# Sequential mutation of a minibinder against an anti-sigma factor antagonist

The starting design was a helical minibinder of 93 residues, rich in charged side chains, and it could not be placed on its target with any confidence. That target was an anti-sigma factor antagonist from an unclassified member of the Acidobacteriota, possibly a single domain of the full protein.

Target sequence: MSLDIKSREERGVTVVVPRGRLTLDYGSRLHDEVKRVVEGGARRVLIDLSAVDYVDSHGLGQMVACQTTLRRHEGQLRFAGLNEKVHRLMEMTSIPRILQFDSDLPTGLSKLAGTA

Starting binder sequence: SPEEDMKEIMLLRARLLRIILKNVIEEADEEDEDLVEKMLRFYRKATRLVRRFYRGGEPDEEELKRIYRRAREAIEEFLDAFLELQKRQRRRR

Here is the predicted structure of the unmutated complex.
Amino acid sequence: MSLDIKSREERGVTVVVPRGRLTLDYGSRLHDEVKRVVEGGARRVLIDLSAVDYVDSHGLGQMVACQTTLRRHEGQLRFAGLNEKVHRLMEMTSIPRILQFDSDLPTGLSKLAGTA
Amino acid sequence: SPEEDMKEIMLLRARLLRIILKNVIEEADEEDEDLVEKMLRFYRKATRLVRRFYRGGEPDEEELKRIYRRAREAIEEFLDAFLELQKRQRRRR
């Protein structure tokens, strides 16, 4: 029914975890949280979508806005934890051309953390 | 139907492009104006083509396929410009 977003640090990566629905009703809350952590110095960000029930075109737009923010600060952004609805929406919209998705959190985390 | 599916997909894509463009404009620097203008041009083209699905005129199946193809091409050009914008922003810092 609502949207809750929490962030944590893991292996030098900021993991942003939205929980609930990424829709018009919640405005720019995902992008706002990403801006906050980037302003705090984060440059390697992973958005864990595994607790996201639903995404509409506004939610996808927020994900793209997060990418733009990271690019402007020379950071990296990845997404993990896709559900069936989000996967279908991505295929219909060509979003994989512009966002980096991983099958699961450990994979995305490893790619961002590297050996450093 | 296949024709209604094509219309719905194109509408979804146009809505997503509008959101992307709005975010880009809000964060763009003067150095990005050429690519933002290019994105806006292709967004307008895509939007105009999508509206032809919903106006009257009753285009036949072949015309609908051509409109769908042209709209998809405009959307792909938009995304190309967006990717170039991201590359430029990455290099700037």

All structures and binding effects described here came from computation, not experiment. Each trial was made on the parent sequence, meaning the best design up to that point, and was compared with it. Mutations always refer to the binder.

## 1. E27L

Glu27, in the binder's first helix, was replaced with leucine, trading a negative charge for a hydrophobic side chain. With no reliable pose for the parent, the glutamate had no known partner. Predicted binding was weaker, and the mutation was dropped. The variant could not be placed reliably either, so no contact explained the result.

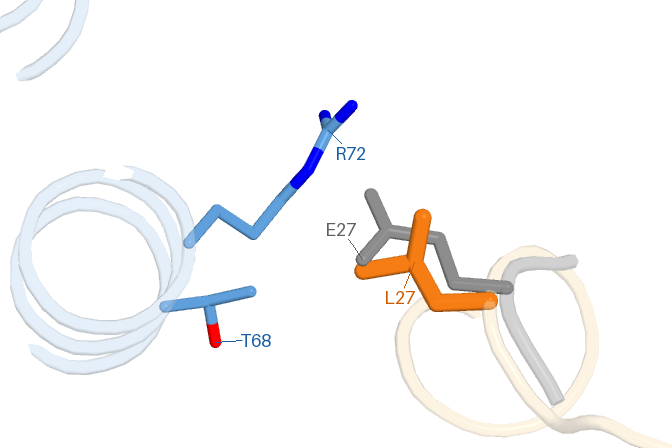
E27L near target Thr68 and Arg72, with the old binder laid onto the new pose; in all close-ups the old side chain is gray, the new one orange and the target's residues blue. Only one of the repeated predictions is pictured each time, with dashes for its possible hydrogen bonds; the text goes by what most predictions agree on, which may be fewer bonds.

## 2. L16F/L83A

Leu16 in the first helix was enlarged to phenylalanine, and Leu83 in the third helix was trimmed to alanine. Neither leucine had assignable contacts. The modelled interaction got weaker, so both were retained. The binder's position remained uncertain, and the effects of adding bulk at one site and removing it at the other could not be separated.

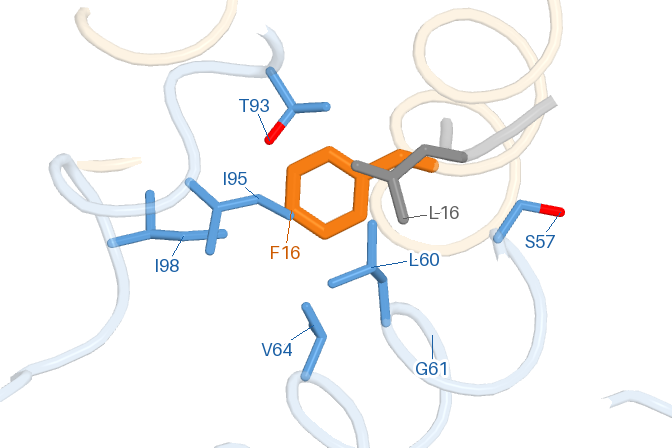
L16F with target Ser57, Leu60, Gly61, Val64, Thr93, Ile95 and Ile98.

## 3. I9D/L16V

Two hydrophobic residues of the first helix, both without known target partners, were changed: Ile9 to aspartate and Leu16 to valine. The predicted effect was negative, and the pair was discarded. Again no dependable pose emerged. Both replacements reduce hydrophobic surface and favor helices less than the originals, which may have contributed.

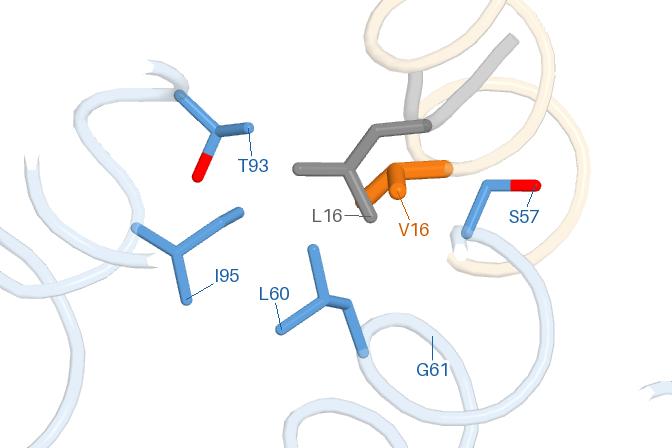
L16V with target Ser57, Leu60, Gly61, Thr93 and Ile95.

## 4. N23Q/R90D

Asn23 in the first helix was lengthened to glutamine, and Arg90 in the third helix became aspartate, reversing its charge. Neither original residue had contacts that could be trusted. Predicted binding was far stronger, and this variant became the parent sequence.

The binder now adopted a confident pose. Gln23 hydrogen-bonded to the backbone of target Gly61 and lay against Ala65, while Asp90 formed a salt bridge with target Arg71. Glycine leaves a helix backbone relatively exposed, and the extra methylene of glutamine plausibly let the amide reach it. An arginine at position 90 would probably have repelled Arg71 in this arrangement. Because the mutations arrived together, neither could be credited alone.

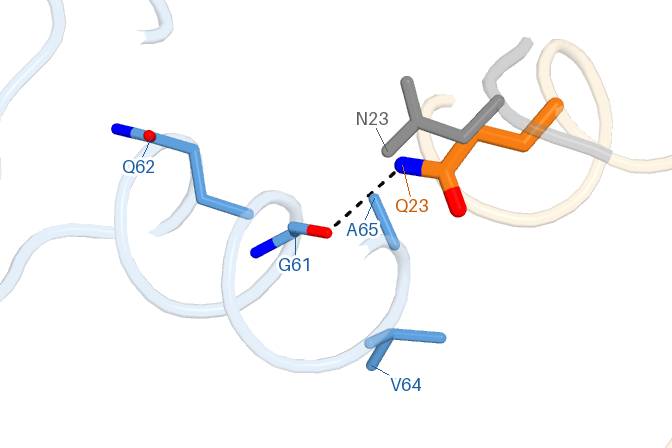
N23Q with target Gly61, Gln62, Val64 and Ala65.

## 5. D5E

Asp5, early in the first helix and without a persistent target contact, was extended to glutamate. The modelled interaction got stronger, and the mutation was carried forward.

Glu5 formed a salt bridge with target Arg88, although binder Leu12 lost its contact with target Thr93. Since the charge was unchanged, the likely advantage was reach: the longer side chain could bring its carboxylate to the arginine.

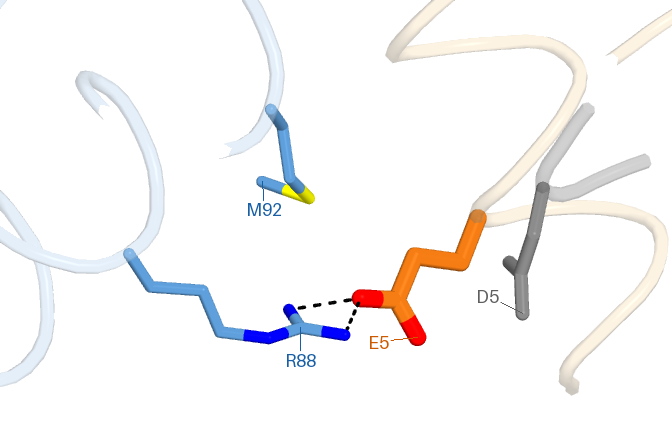
D5E with target Arg88 and Met92.

## 6. F82Y/D90E

In the third helix, Phe82, which rested against target Val64 and Ile98, became tyrosine. Asp90, the partner of target Arg71, became glutamate. Together these conservative changes were predicted to be harmful and were not kept.

Tyr82 preserved the hydrophobic contacts and added a hydrogen bond to target Thr68. Glu90 kept the salt bridge and also lay along Arg71, and binder Leu12 regained target Thr93. These apparent gains did not explain the outcome. Placing a hydroxyl beside a hydrophobic patch or immobilizing a longer acid may have carried a cost, but neither was tested separately.

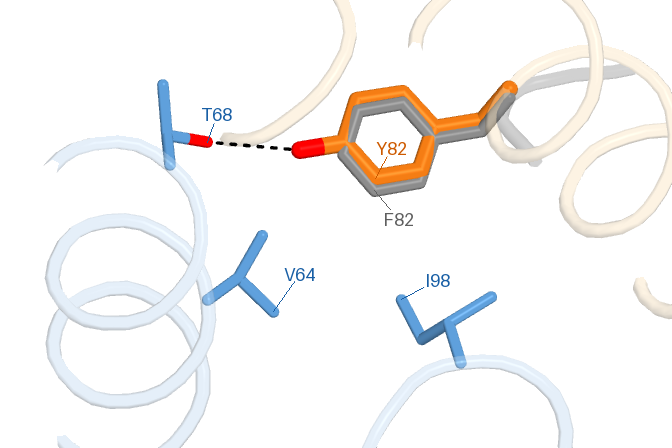
F82Y with target Val64, Thr68 and Ile98.

## 7. I19R/L79K

Ile19 in the first helix, which contacted target Ser57, was changed to arginine. Leu79 in the third helix, which contacted target Ser94 and Ile98, was changed to lysine. Predicted binding was much weaker, and the parent sequence stood.

The variant no longer had a credible pose. Both mutations put a positive charge where a hydrophobic side chain had met the target, which probably made those surfaces costly to bury. Lys79 would also have been close to target Arg97. The share of each mutation was unresolved.

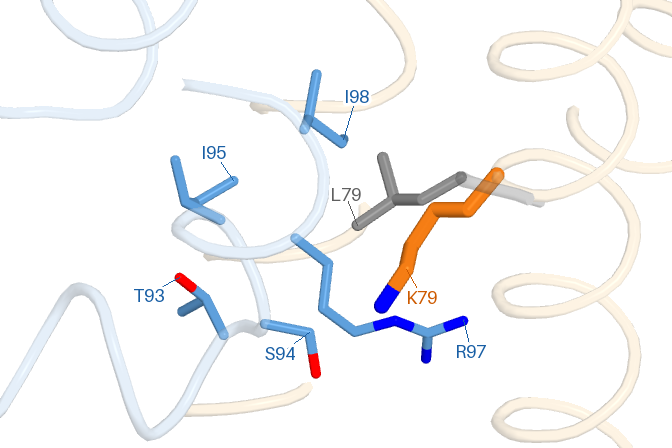
L79K with target Thr93, Ser94, Ile95, Arg97 and Ile98.

## 8. E27Y

Glu27, which in the current parent formed a salt bridge with target Arg72, was replaced with tyrosine. The predicted effect was negative, so glutamate stayed.

Tyr27 only grazed Arg72. Elsewhere, binder Leu12 gained target Thr93, binder Leu79 shifted from target Ser94 to Arg97, and binder Glu76 stopped packing against Arg97. These distant changes suggested a small shift of the whole binder, so the result could not simply be assigned to the lost salt bridge.

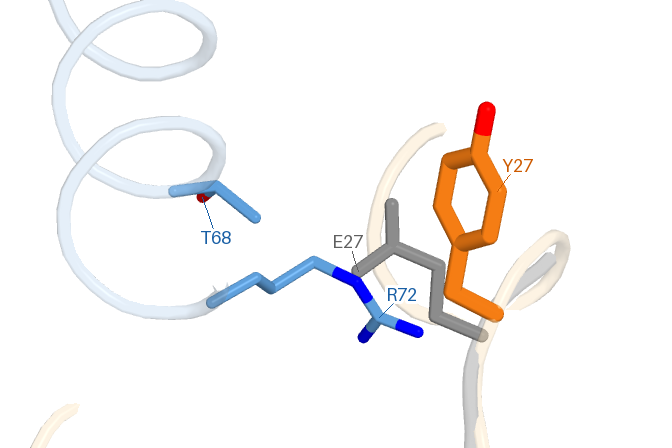
E27Y with target Thr68 and Arg72.

## 9. S1P/I25A

The N-terminal Ser1 became proline, and Ile25 in the first helix became alanine. Neither had touched the target consistently. The pair was predicted to be helpful and entered the parent sequence.

The new residues made no lasting target contact either, leaving the gain unexplained by the interface. An effect on the binder's own fold was possible, since alanine favors helices and proline is well accommodated at their start.

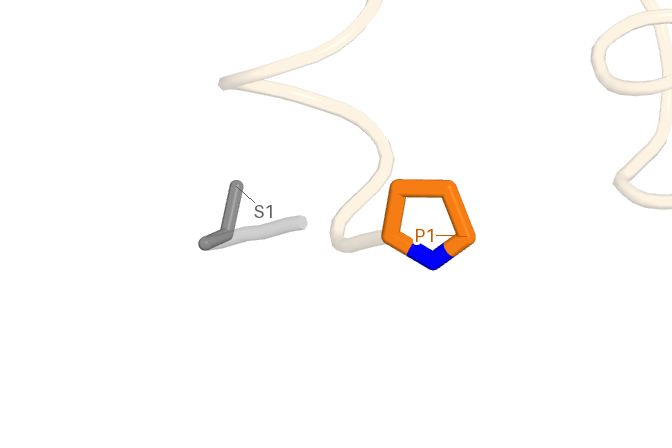
S1P, with the old binder laid onto the new pose and no target residue close enough to be drawn.

## 10. Y68F

Tyr68 in the third helix, which lightly brushed target Met92, lost its hydroxyl on mutation to phenylalanine. Predicted binding was stronger, and Phe68 was adopted.

The new ring had no consistent target contact in this model, so no added interaction accounted for the gain. A wholly nonpolar ring may have suited the neighborhood of the methionine, or the binder's own packing, better.

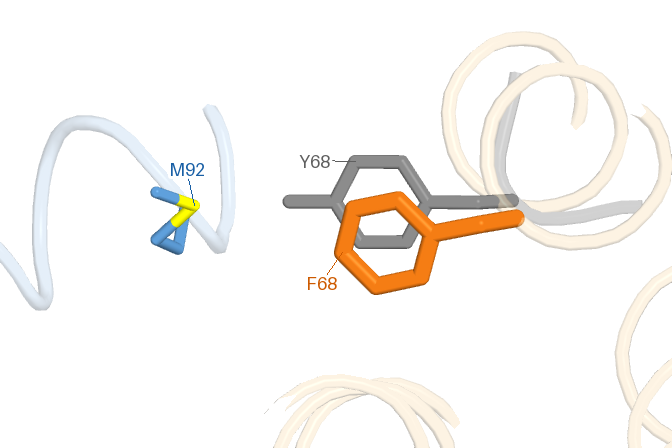
Y68F with target Met92.

## 11. E27W/R93E

Glu27, still paired with target Arg72, was changed to tryptophan. The C-terminal Arg93, in marginal contact with target Arg71, Arg72 and Glu74, was changed to glutamate. Predicted binding was essentially unchanged, and the parent sequence was retained.

Trp27 lay against target Thr68 and Arg72, perhaps making up in packing for the lost charge pair. Glu93 skimmed the same residues as the arginine had and formed no salt bridge, suggesting that the terminus was only loosely engaged.

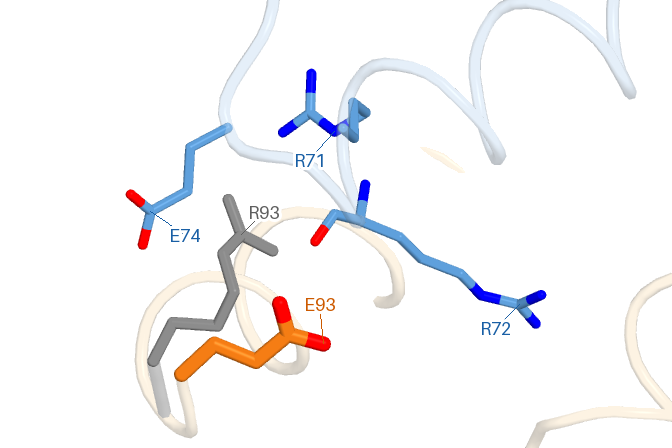
R93E with target Arg71, Arg72 and Glu74.

## 12. E27Q

Glu27 was replaced with glutamine, which is similar in shape but lacks the charge that paired with target Arg72. The mutation was predicted to be harmless, but it offered no advantage and was not adopted.

Gln27 made only glancing contact with target Thr68 and Arg72. This single change indicated that the salt bridge contributed little, as is common for exposed ion pairs. It also suggested that the tyrosine in trial 8 had a drawback beyond its lack of charge.

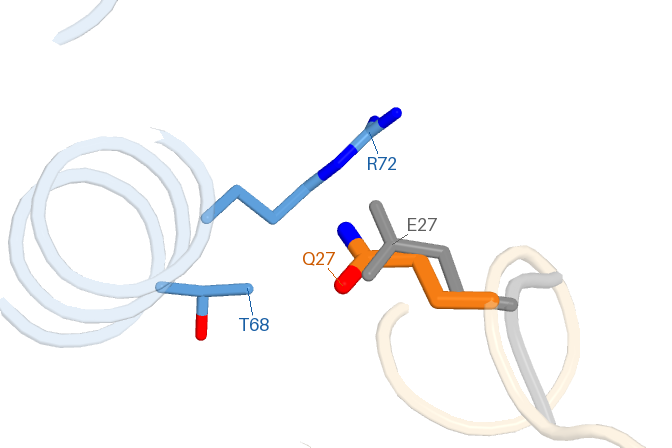
E27Q with target Thr68 and Arg72.

## 13. E76Q/D80R

Glu76 and Asp80, a turn apart in the third helix, became glutamine and arginine. Both had formed salt bridges with target Arg97, and Glu76 had also packed against Arg97 and Ser94 and hydrogen-bonded to the serine. The modelled interaction got weaker, and both acids stayed.

Gln76 kept the hydrogen bond and the packing against Arg97, but the salt bridges were gone, and Arg80 brought a positive charge close to Arg97. The switch from attraction to repulsion was the likely cause.

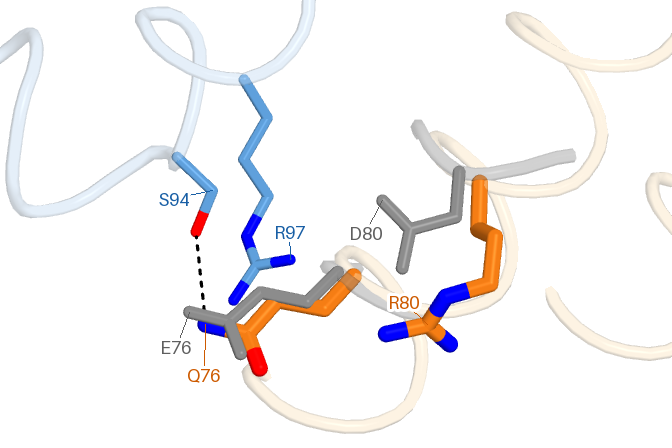
E76Q/D80R with target Ser94 and Arg97.

## 14. E27L/E76V

Two glutamates were made hydrophobic: Glu27, the partner of target Arg72, became leucine, and Glu76, which engaged target Ser94 and Arg97, became valine. The predicted effect was neutral, and the parent sequence was unchanged.

Leu27 rested on target Thr68 and Val76 on Arg97, so nonpolar contact may have offset the lost polar interactions. Tolerance of Val76 hinted that the loss in trial 13 owed more to D80R, or to removing both acids at once, than to neutralizing position 76.

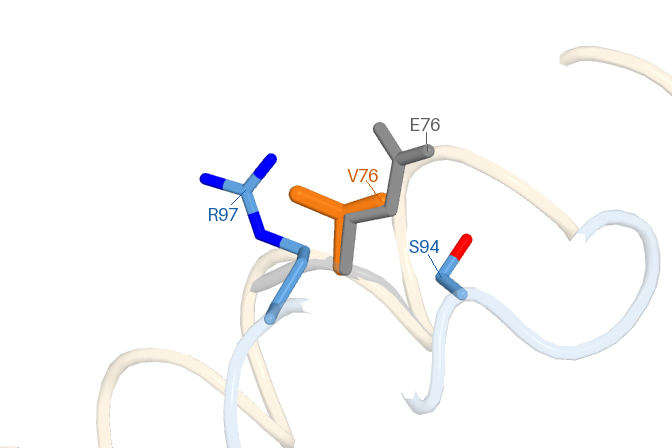
E76V with target Ser94 and Arg97.

## 15. L12Y

Leu12 in the first helix, which contacted target Ser57 and Leu89, was enlarged to tyrosine. Predicted binding stayed about the same, and leucine was kept.

Tyr12 hydrogen-bonded to the backbone of target Val55 and Asp56 and packed against those residues, as well as Ser57, Leu60, Leu89, Met92 and Thr93. Binder Leu16, however, lost its contact with target Ile95. The site evidently had room for a ring, but the costs of burying the hydroxyl and disturbing a neighbor may have cancelled the benefit.

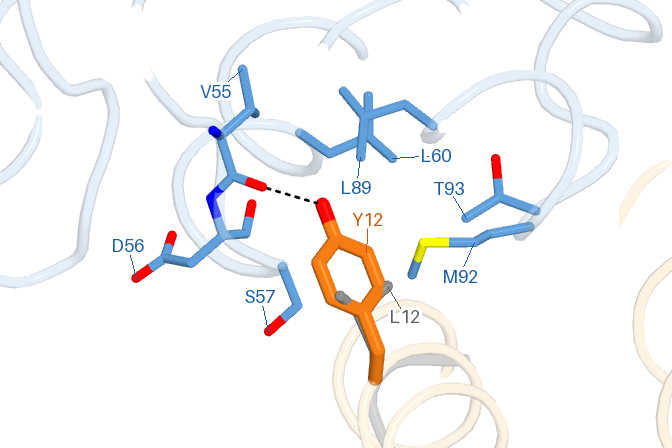
L12Y with target Val55, Asp56, Ser57, Leu60, Leu89, Met92 and Thr93.

## 16. L79Y/R93Q

Leu79, in contact with target Ser94 and Ile98, became tyrosine. The terminal Arg93, at the fringe of target Arg71, Arg72 and Glu74, became glutamine. Predicted binding was stronger, and both mutations were kept.

Tyr79 hydrogen-bonded to the backbone of target Thr93 and spread across Ser94, Ile95, Arg97 and Ile98. Binder Arg13 gained contact with target Thr93, binder Leu16 lost target Ile95, and Gln93 had no stable partner. The ring plausibly suited this partly hydrophobic surface, with its hydroxyl satisfied by the backbone. Removing a positive charge near the target's arginines may also have helped, and the two effects were not separated.

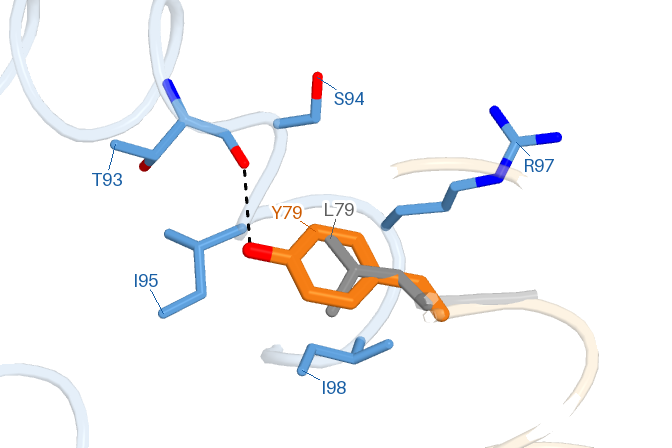
L79Y with target Thr93, Ser94, Ile95, Arg97 and Ile98.

## The final design

The best design came from trial 16 and carried S1P/D5E/N23Q/I25A/Y68F/L79Y/R90D/R93Q. Its predicted binding was far stronger than that of the starting design, and its interface was modelled with confidence. In this complex, binder Pro1 and Phe68 both contacted target Met92, although neither had done so steadily when introduced.

Final binder sequence: PPEEEMKEIMLLRARLLRIILKQVAEEADEEDEDLVEKMLRFYRKATRLVRRFYRGGEPDEEELKRIFRRAREAIEEFYDAFLELQKRQDRRQ

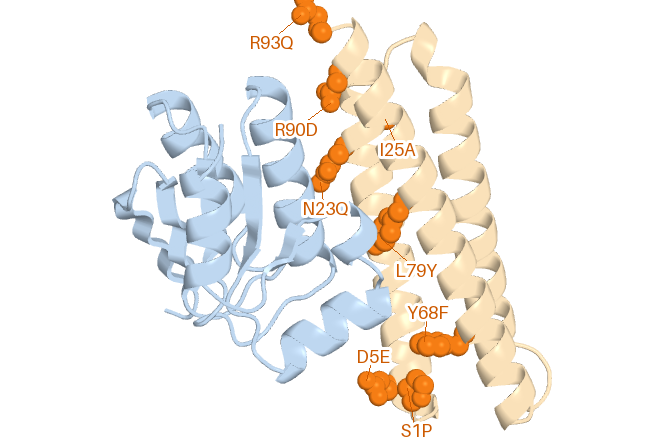
The whole final complex, with the target pale blue, the binder pale orange and the side chains that differ from the start shown as orange spheres.

## What the predictions favor against this target

The predictions favored a hydrophobic center, supplied by the binder's first and third helices. Binder Ile9, Leu12, Leu16, Ile19 and Ile20 covered target Met92, Leu89, Ser57, His58, Leu60 and Val64, while binder Phe82 and Leu83 met target Ile98. Phenylalanine was preferred to tyrosine at position 68. The best design also had polar groups that reached the target's backbone: Gln23 to Gly61, Tyr79 to Thr93 and Arg13 to Met92.

Around that center, the models favored acids facing the target's arginines: Glu5 for Arg88, Asp90 for Arg71, and Asp80, joined by Glu76, for Arg97. Of these, only Glu5 was tested alone. The acids at positions 27 and 76 appeared replaceable, although tyrosine at 27 was predicted to be harmful.

The main changes to avoid, each seen in paired mutations, were positive charge at the hydrophobic positions 19 and 79 and a basic residue facing Arg97. Extra contacts were not sufficient in themselves, since neither L12Y nor F82Y/D90E strengthened predicted binding.